User: The target is a YCII-related domain-containing protein: MKYVLLICTPVDGEELSPAEIAEDPRFTSYIHEVRTRDLVKGGARLRPASDATTVRVQGDEVLLTDGPFIESKEYIAGIDIIEVADLDEAISLASRHPAALAGGSVEVRPVWE

The starting antibody Fv, numbered sequentially along each chain, is: VH: QVQLQESGPGLVKPSETLSLTCTVSGFSISGKRLHWVRQAPGKGLEWLGVISRDGRTHYNTPFTSRLTISVDTSKNQFSLKLSSVTAADTAVYYCARIGKTGFLHWGQGTLVTVSS VL: EIVLTQSPDFQSVTPKEKVTITCRASQSVDLWFHWYQQKPDQSPKLLIKHVSQLESGIPSRFSGSGSGTDFTLTINSLEAEDAATYYCQQDNEFPLTFGQGTKLEIK

The two are predicted to dock like this:
Amino acid sequence: MKYVLLICTPVDGEELSPAEIAEDPRFTSYIHEVRTRDLVKGGARLRPASDATTVRVQGDEVLLTDGPFIESKEYIAGIDIIEVADLDEAISLASRHPAALAGGSVEVRPVWE
Amino acid sequence: QVQLQESGPGLVKPSETLSLTCTVSGFSISGKRLHWVRQAPGKGLEWLGVISRDGRTHYNTPFTSRLTISVDTSKNQFSLKLSSVTAADTAVYYCARIGKTGFLHWGQGTLVTVSS
Amino acid sequence: EIVLTQSPDFQSVTPKEKVTITCRASQSVDLWFHWYQQKPDQSPKLLIKHVSQLESGIPSRFSGSGSGTDFTLTINSLEAEDAATYYCQQDNEFPLTFGQGTKLEIK
């Protein structure tokens, strides 16, 4: 079954650099598990919400707004598309994600299939 | 507002231990990372090391045997100790914190002179 | 260890001129690359993060570009207050490293 992990970080939180990720065994263990079990089918790391552009169409007019479509205390820093047996496995994997361990959050959303 | 302030002796004798404190205000250091950077007079910036949120450290290779970075959360302070100093350790010492990315927050720096 | 090499080491410049400083990494640092300004007797100041993102409060005459191993800091119309030493820095891997610095002076 496929799930999307929405990787969320506080707007005032530090970004995890590759250097920092490589030094934490919990982070390296997560990456190793995901790779060896081929659990991640797609994904992207996103730039901060301040780099977002929001597009709306009203009639024939395209409206552009700097920033994300919603202002919140957290922003989406990335997405992973995972394939696992069930929701319990998706939650277990999300609980070991570097973002969740570093004070962010991971939203698990089932994919329409 | 985040503020960092280095403090410690400005003069240290060769072979002794250089000891500095970084006092932090404007946020709790519990679960936070802090870096130390130094700059010899007229020279460039040199990264010394970092203490991570769980107390683990990473030191730049030349300093692995002499450098200790530690944290005291009750005082909202980080500490640096550099043992067996020589004149080559004369520098301005900065504590610094990464913002979202990059070193956004720097202390004012404190000059430490190693001289007999 | 990733070595960052800046060019030039020193440049004497006239106000309103365009100034370009380069930094080359010994291996790819992806986008984990930043620029700092340091004036005499002051702490370094973050100018540009992630190659090209201008830090809040930094004048728009500063810009950054590049990718992978070759990076450029540009000051499009130099002002007298821009006389300083500029450093590049990477945090793609430990140890974190800085370039050797580029000193800009006003003629």

All structures and binding outcomes here are computed predictions, with no experiment behind them.

VL D91 only brushes target S17, P18 and A19. Is the VL D91N mutant predicted to bind more tightly than the starting template?

Expert: No, about as tightly. VL N91 makes a backbone hydrogen bond with target S17, and VH T101 settles against target E15, while VL W32 loses its packing with target L16. These shifts may cancel out, and the template stays.

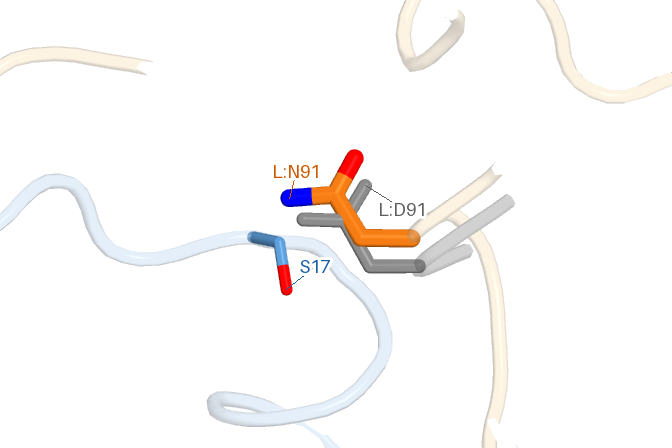
VL D91N beside target S17, with the old side chain gray, the new one orange and target residues blue. Dashes in these pictures mark polar contacts in a single prediction; the description keeps to bonds found in a majority of the models.

User: VL Q53 hydrogen-bonds to target D51. Real talk, is VL Q53R bad news for binding?

Expert: No, the prediction is neutral, so the change is not kept. The arginine gives up that bond and only grazes target E15, R47 and P48. A new salt bridge between VH D54 and target R26 may compensate.

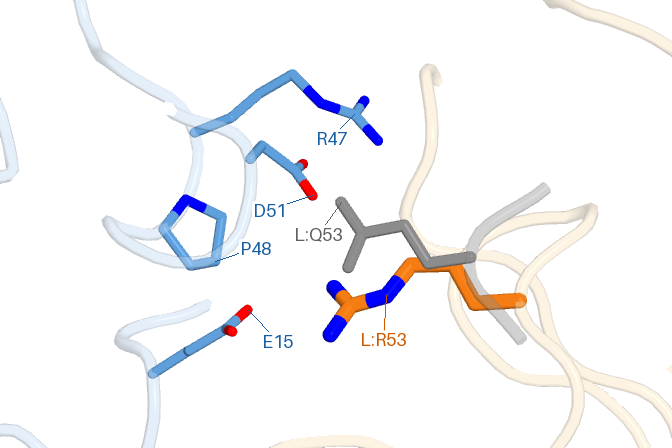
VL Q53R with target E15, R47, P48 and D51.

User: VH R56 bonds to the target E23 backbone, salt-bridges target D24 and rests against target P25. VH R97 salt-bridges target E14, and VH I98 skims target E14 and E20. Does VH R56T+R97H+I98D still hold on as well as the template?

Expert: Yes, about as well in the model, and the template is unchanged. VH T56 has no lasting contact, VH H97 hydrogen-bonds and packs with target E14, and VH D98 puts a negative charge beside that same glutamate. VH R33 loses its salt bridge to target E14 but gains a backbone bond there, while VH H58 and K100 lose bonds to target E23 and E15, respectively. New contacts from VH K32 to target D12 and E14 may help offset the losses.

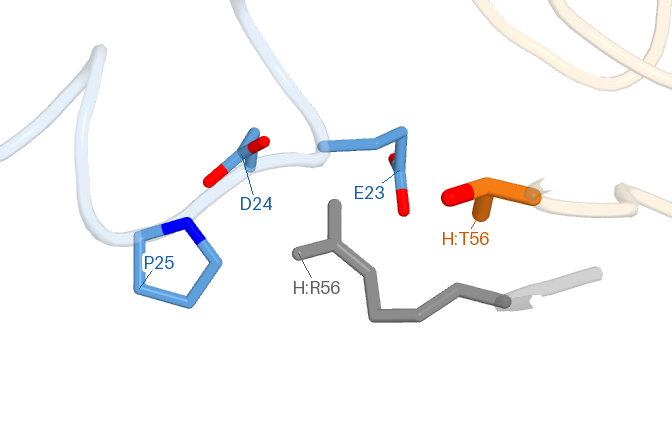
VH R56T with target E23, D24 and P25.

User: VL W32 lies against target L16, S17, P18 and R45, VL H50 hydrogen-bonds to target E15, and VL N92 pairs backbones with target A19. Does VL W32H+H50R+N92K bind more tightly than the template?

Expert: No, it is predicted to bind far less tightly and is dropped. The complex is too uncertain to read contacts from. Shrinking the broad tryptophan ring could remove important packing, but its effect cannot be separated from the added positive charges.

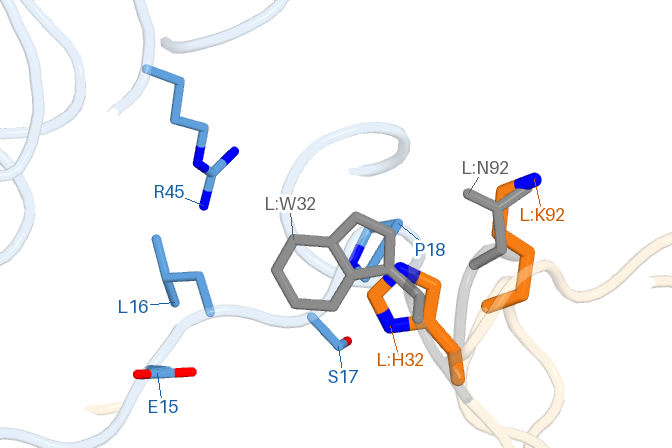
VL W32H+N92K with target E15, L16, S17, P18 and R45.

User: VH R33 salt-bridges target E14 and E20, which VH I98 lightly touches, and VL W32 covers target L16 to P18 and R45. Is VH R33K+I98D with VL W32A bad news for binding?

Expert: Yes, predicted binding suffers, and no reliable arrangement emerges. Alanine removes the aromatic surface, lysine may span the glutamates less well than arginine, and aspartate adds acid near acid. Any of these could contribute.

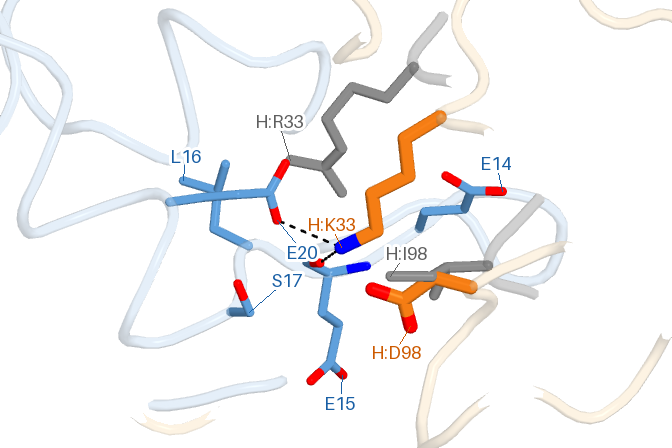
VH R33K+I98D with target E14, E15, L16, S17 and E20.

User: VH R97, in CDR-H3, forms a salt bridge with target E14. With VH R97H alone, does the binder hold on as well as before?

Expert: Yes, about as well by prediction, so the template stands. The histidine hardly reaches target E14, and VH K100 stops packing against target Y75. This salt bridge seems dispensable, perhaps because VH R33 also pairs with target E14.

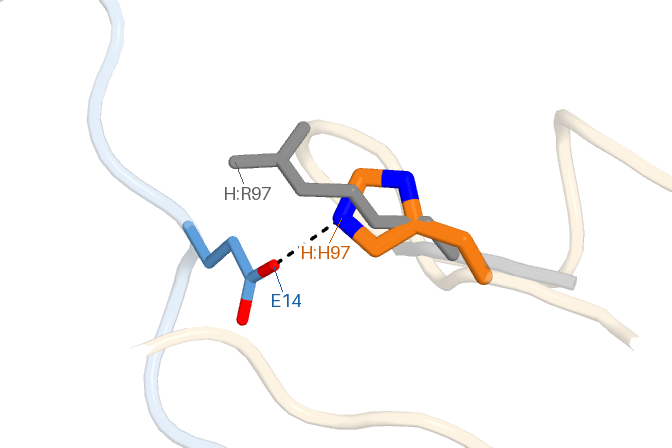
VH R97H with target E14.

User: VH R56, in CDR-H2, engages target E23, D24 and P25. Does the VH R56Y mutant bind more tightly than the template?

Expert: No, less tightly in the prediction, with no trustworthy placement. Lost charge alone is an incomplete explanation, since threonine was tolerated here alongside other changes. The bulky, rigid ring may fit this acidic stretch poorly.

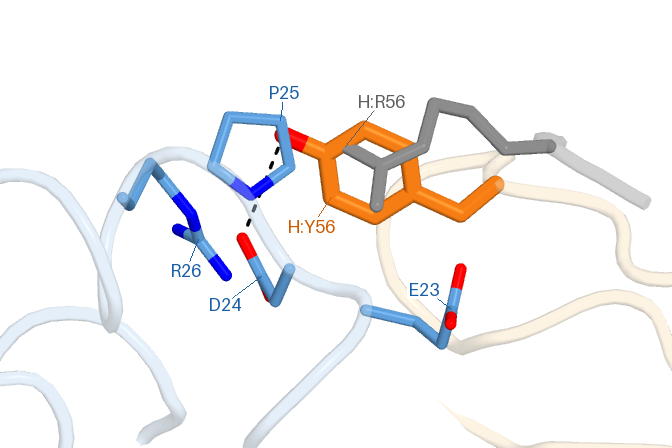
VH R56Y with target E23, D24, P25 and R26.

User: VL F94, in CDR-L3, sits against target A19, E20 and E23. Real talk, is VL F94R bad news?

Expert: No, it is neutral news for modelled binding, and phenylalanine stays. The arginine packs only against target E23, and VH R97 loses its salt bridge to target E14. A positive charge near these acids might make up for the reduced packing, although it forms no salt bridge.

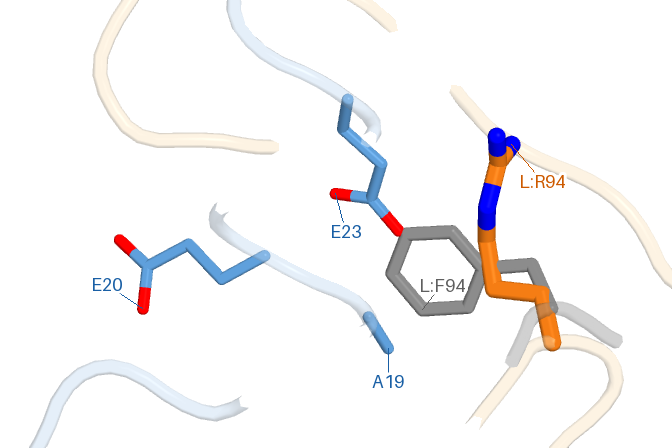
VL F94R with target A19, E20 and E23.

User: VH R33 pairs with target E14 and E20, VH R56 contacts target E23 to P25, and VH G99 just grazes target E14. Does VH R33Y+R56Y+G99R still hold on as well?

Expert: No, it is expected to hold on far less well, and its contacts cannot be assigned with confidence. VH R56Y is already unfavorable alone. Removing the VH R33 charge or crowding the glycine position may add to the damage.

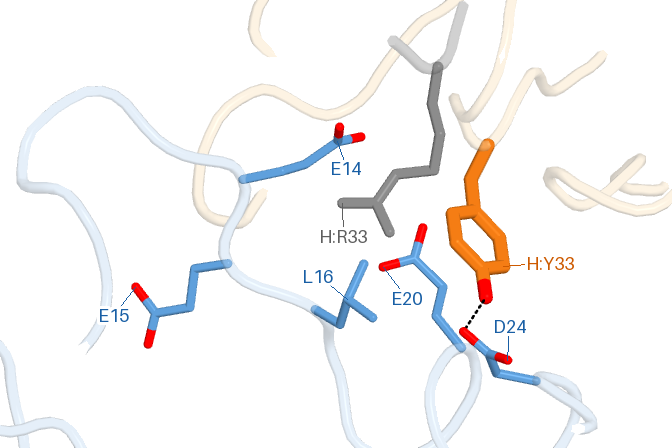
VH R33Y with target E14, E15, L16, E20 and D24.

User: VH R33 and R97 both salt-bridge target E14, the former also reaching target E20, and VL N92 bonds to the target A19 backbone. Does VH R33L+R97S with VL N92D bind more tightly than the template?

Expert: No, computed binding is weaker, with no dependable structure. Removing both arginines plausibly leaves target E14 without a charged partner, though no single change can be blamed. The starting design is still the template.

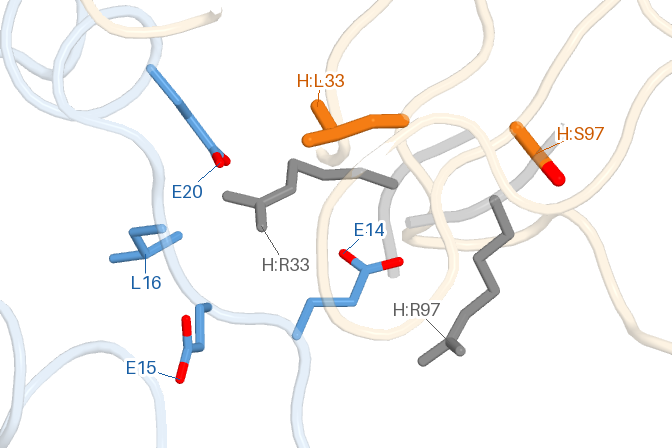
VH R33L+R97S with target E14, E15, L16 and E20.

User: VH R53, in CDR-H2, makes only glancing contact with target A102. Is VH R53P bad news for binding?

Expert: No, good news: predicted binding rises, and this mutant becomes the template. The proline has no persistent target contact, while VL D91 gains a backbone hydrogen bond with target S17. The contacts do little to explain the gain, but proline may stiffen the loop in a useful shape.

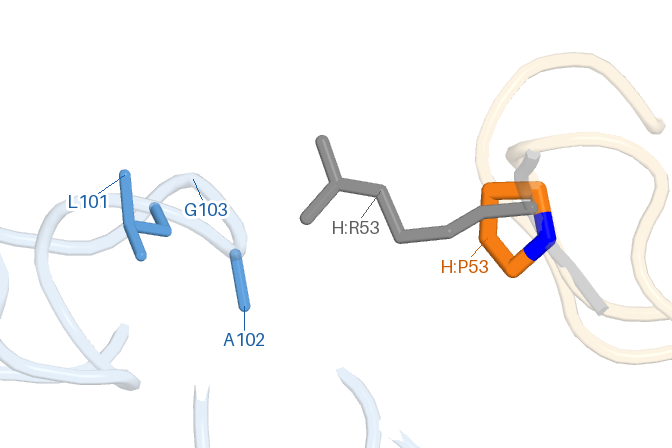
VH R53P with target L101, A102 and G103.

User: In this template, VH K100 bonds to the backbone of target P10, V11, G13 and E15, and both packs and hydrogen-bonds with target Y75. VH T101 brushes target E15, and VL L31 has no stable contact. Does VH K100N+T101A with VL L31D hold on as well as before?

Expert: Yes, and even better in the prediction, so all three changes enter the template. VH N100 keeps bonds to target V11, G13 and Y75, VH A101 still only brushes target E15, and VL D31 forms a salt bridge with target R45. Target E15 gains a backbone bond with VH G99 and packing from VL H50, while VL Q53 lets go of target D51. The new charge pair is a plausible cause, but the CDR-H3 changes may matter too.

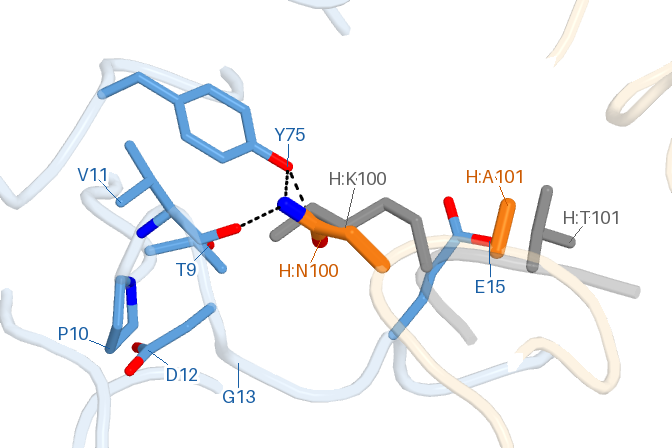
VH K100N+T101A with target T9 to G13, E15 and Y75.

User: VH G31 grazes target E14, VH N100 bonds to target V11, G13 and Y75, and VL F94 lies against target A19, E20 and E23. Does VH G31A+N100L with VL F94W bind more tightly than the template?

Expert: No, less tightly in the model, so it is set aside. VL W94 keeps the packing and adds hydrogen bonds to target A19 and E23, while VH A31 makes no lasting contact. VH L100 packs against target Y75 and pairs backbones with target E15, but loses the asparagine's bonds. Backbone bonds from VH R33 and G99 and the VH R97 salt bridge also go. Weaker polar contact along the target loop may outweigh the tryptophan's additions, though the changes are not separated.

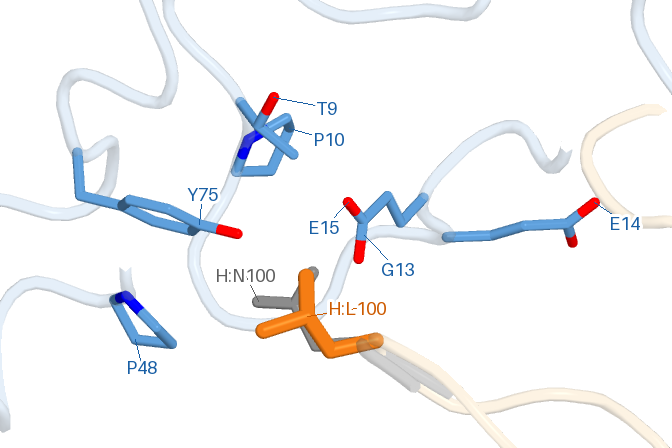
VH N100L with target residues including P10, G13, E15 and Y75.

User: VL D91 now packs against target S17 and makes a backbone hydrogen bond with it. Real talk, is VL D91N bad news on this template?

Expert: No, it is again predicted to be neutral and is not kept. The packing goes but the backbone bond remains, suggesting that the charge here matters little.

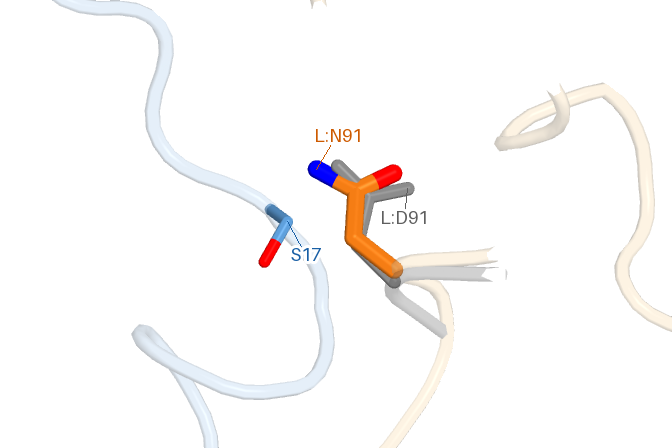
VL D91N with target S17.

User: VL N92 pairs backbones with target A19. Does the VL N92E mutant still hold on as well?

Expert: Yes, about as well by prediction, and the template stays. Glutamate keeps that bond and adds packing against target P18 without clear benefit, probably because the main contact here runs through the backbone.

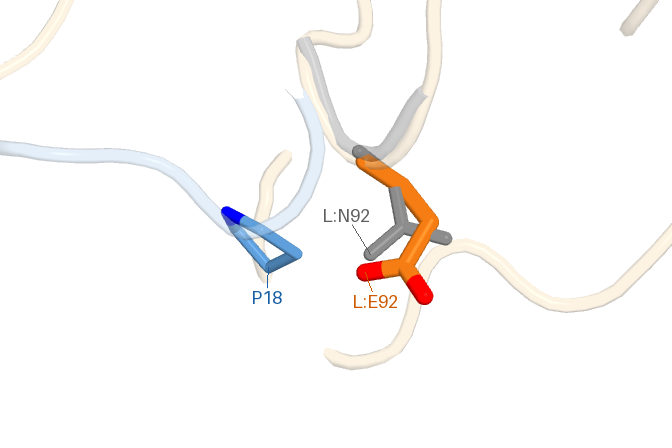
VL N92E with target P18.

User: VL S52, in CDR-L2, scarcely reaches target R47. Does the VL S52D mutant bind more tightly than the template?

Expert: Yes, it is predicted to bind more tightly and becomes the template. VL D52 forms a salt bridge with target R47, the likely source of the gain. Elsewhere, VH R97 replaces VH R33 in packing against target E14, and VH N100 takes over the backbone bond to target E15 from VH G99 while losing its packing with target Y75.

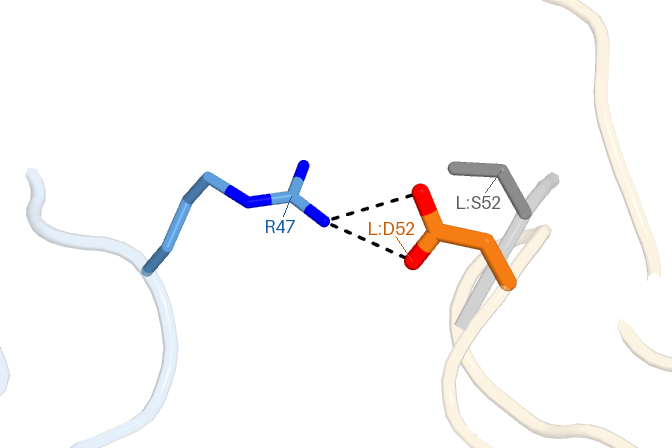
VL S52D with target R47.

User: Which design is best overall?

Expert: The one carrying VH R53P+K100N+T101A and VL L31D+S52D. Its predicted binding is far better than the start's, although confidence in the modelled interface is only moderate.

Its sequence is: VH: QVQLQESGPGLVKPSETLSLTCTVSGFSISGKRLHWVRQAPGKGLEWLGVISPDGRTHYNTPFTSRLTISVDTSKNQFSLKLSSVTAADTAVYYCARIGNAGFLHWGQGTLVTVSS VL: EIVLTQSPDFQSVTPKEKVTITCRASQSVDDWFHWYQQKPDQSPKLLIKHVDQLESGIPSRFSGSGSGTDFTLTINSLEAEDAATYYCQQDNEFPLTFGQGTKLEIK

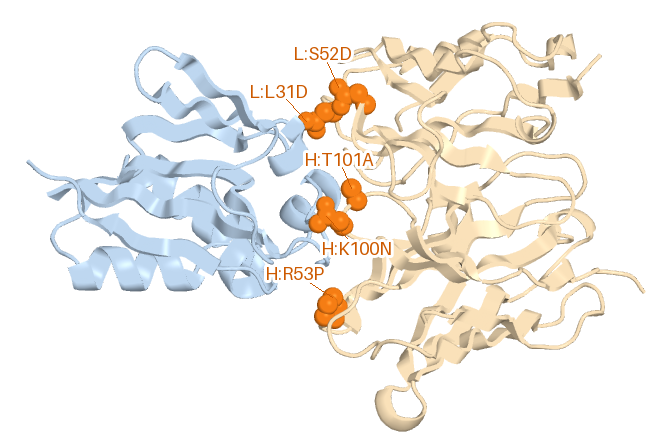
The whole final complex, with the target pale blue, the binder pale orange and side chains that differ from the start as orange spheres.

User: What does this target want from a binder?

Expert: The predictions favor matching charge to each patch. On the acidic side, VH R33 pairs with target E14 and E20, supported by the more replaceable VH R97 at target E14 and VH R56 at target D24. On the basic side, VL D31 and D52 meet target R45 and R47, with the benefit isolated only for VL D52.

They also favor keeping the large aromatic VL W32 against target E15 to P18 and R45, and a polar VH N100 along the target backbone at V11 and E15. The evidence for these two and for VH R33 comes from combined changes. Proline suits VH position 53, possibly through loop shape, while VL positions 91 and 92 bond through the backbone and accept the polar changes tried singly.

The predictions argue against tyrosine at VH position 56, and against combinations that replace VH R33, shrink VL W32 or put leucine at VH position 100. Arginine at VL position 53 or 94 brings no expected gain, so added charge looks most useful where it can form a direct salt bridge.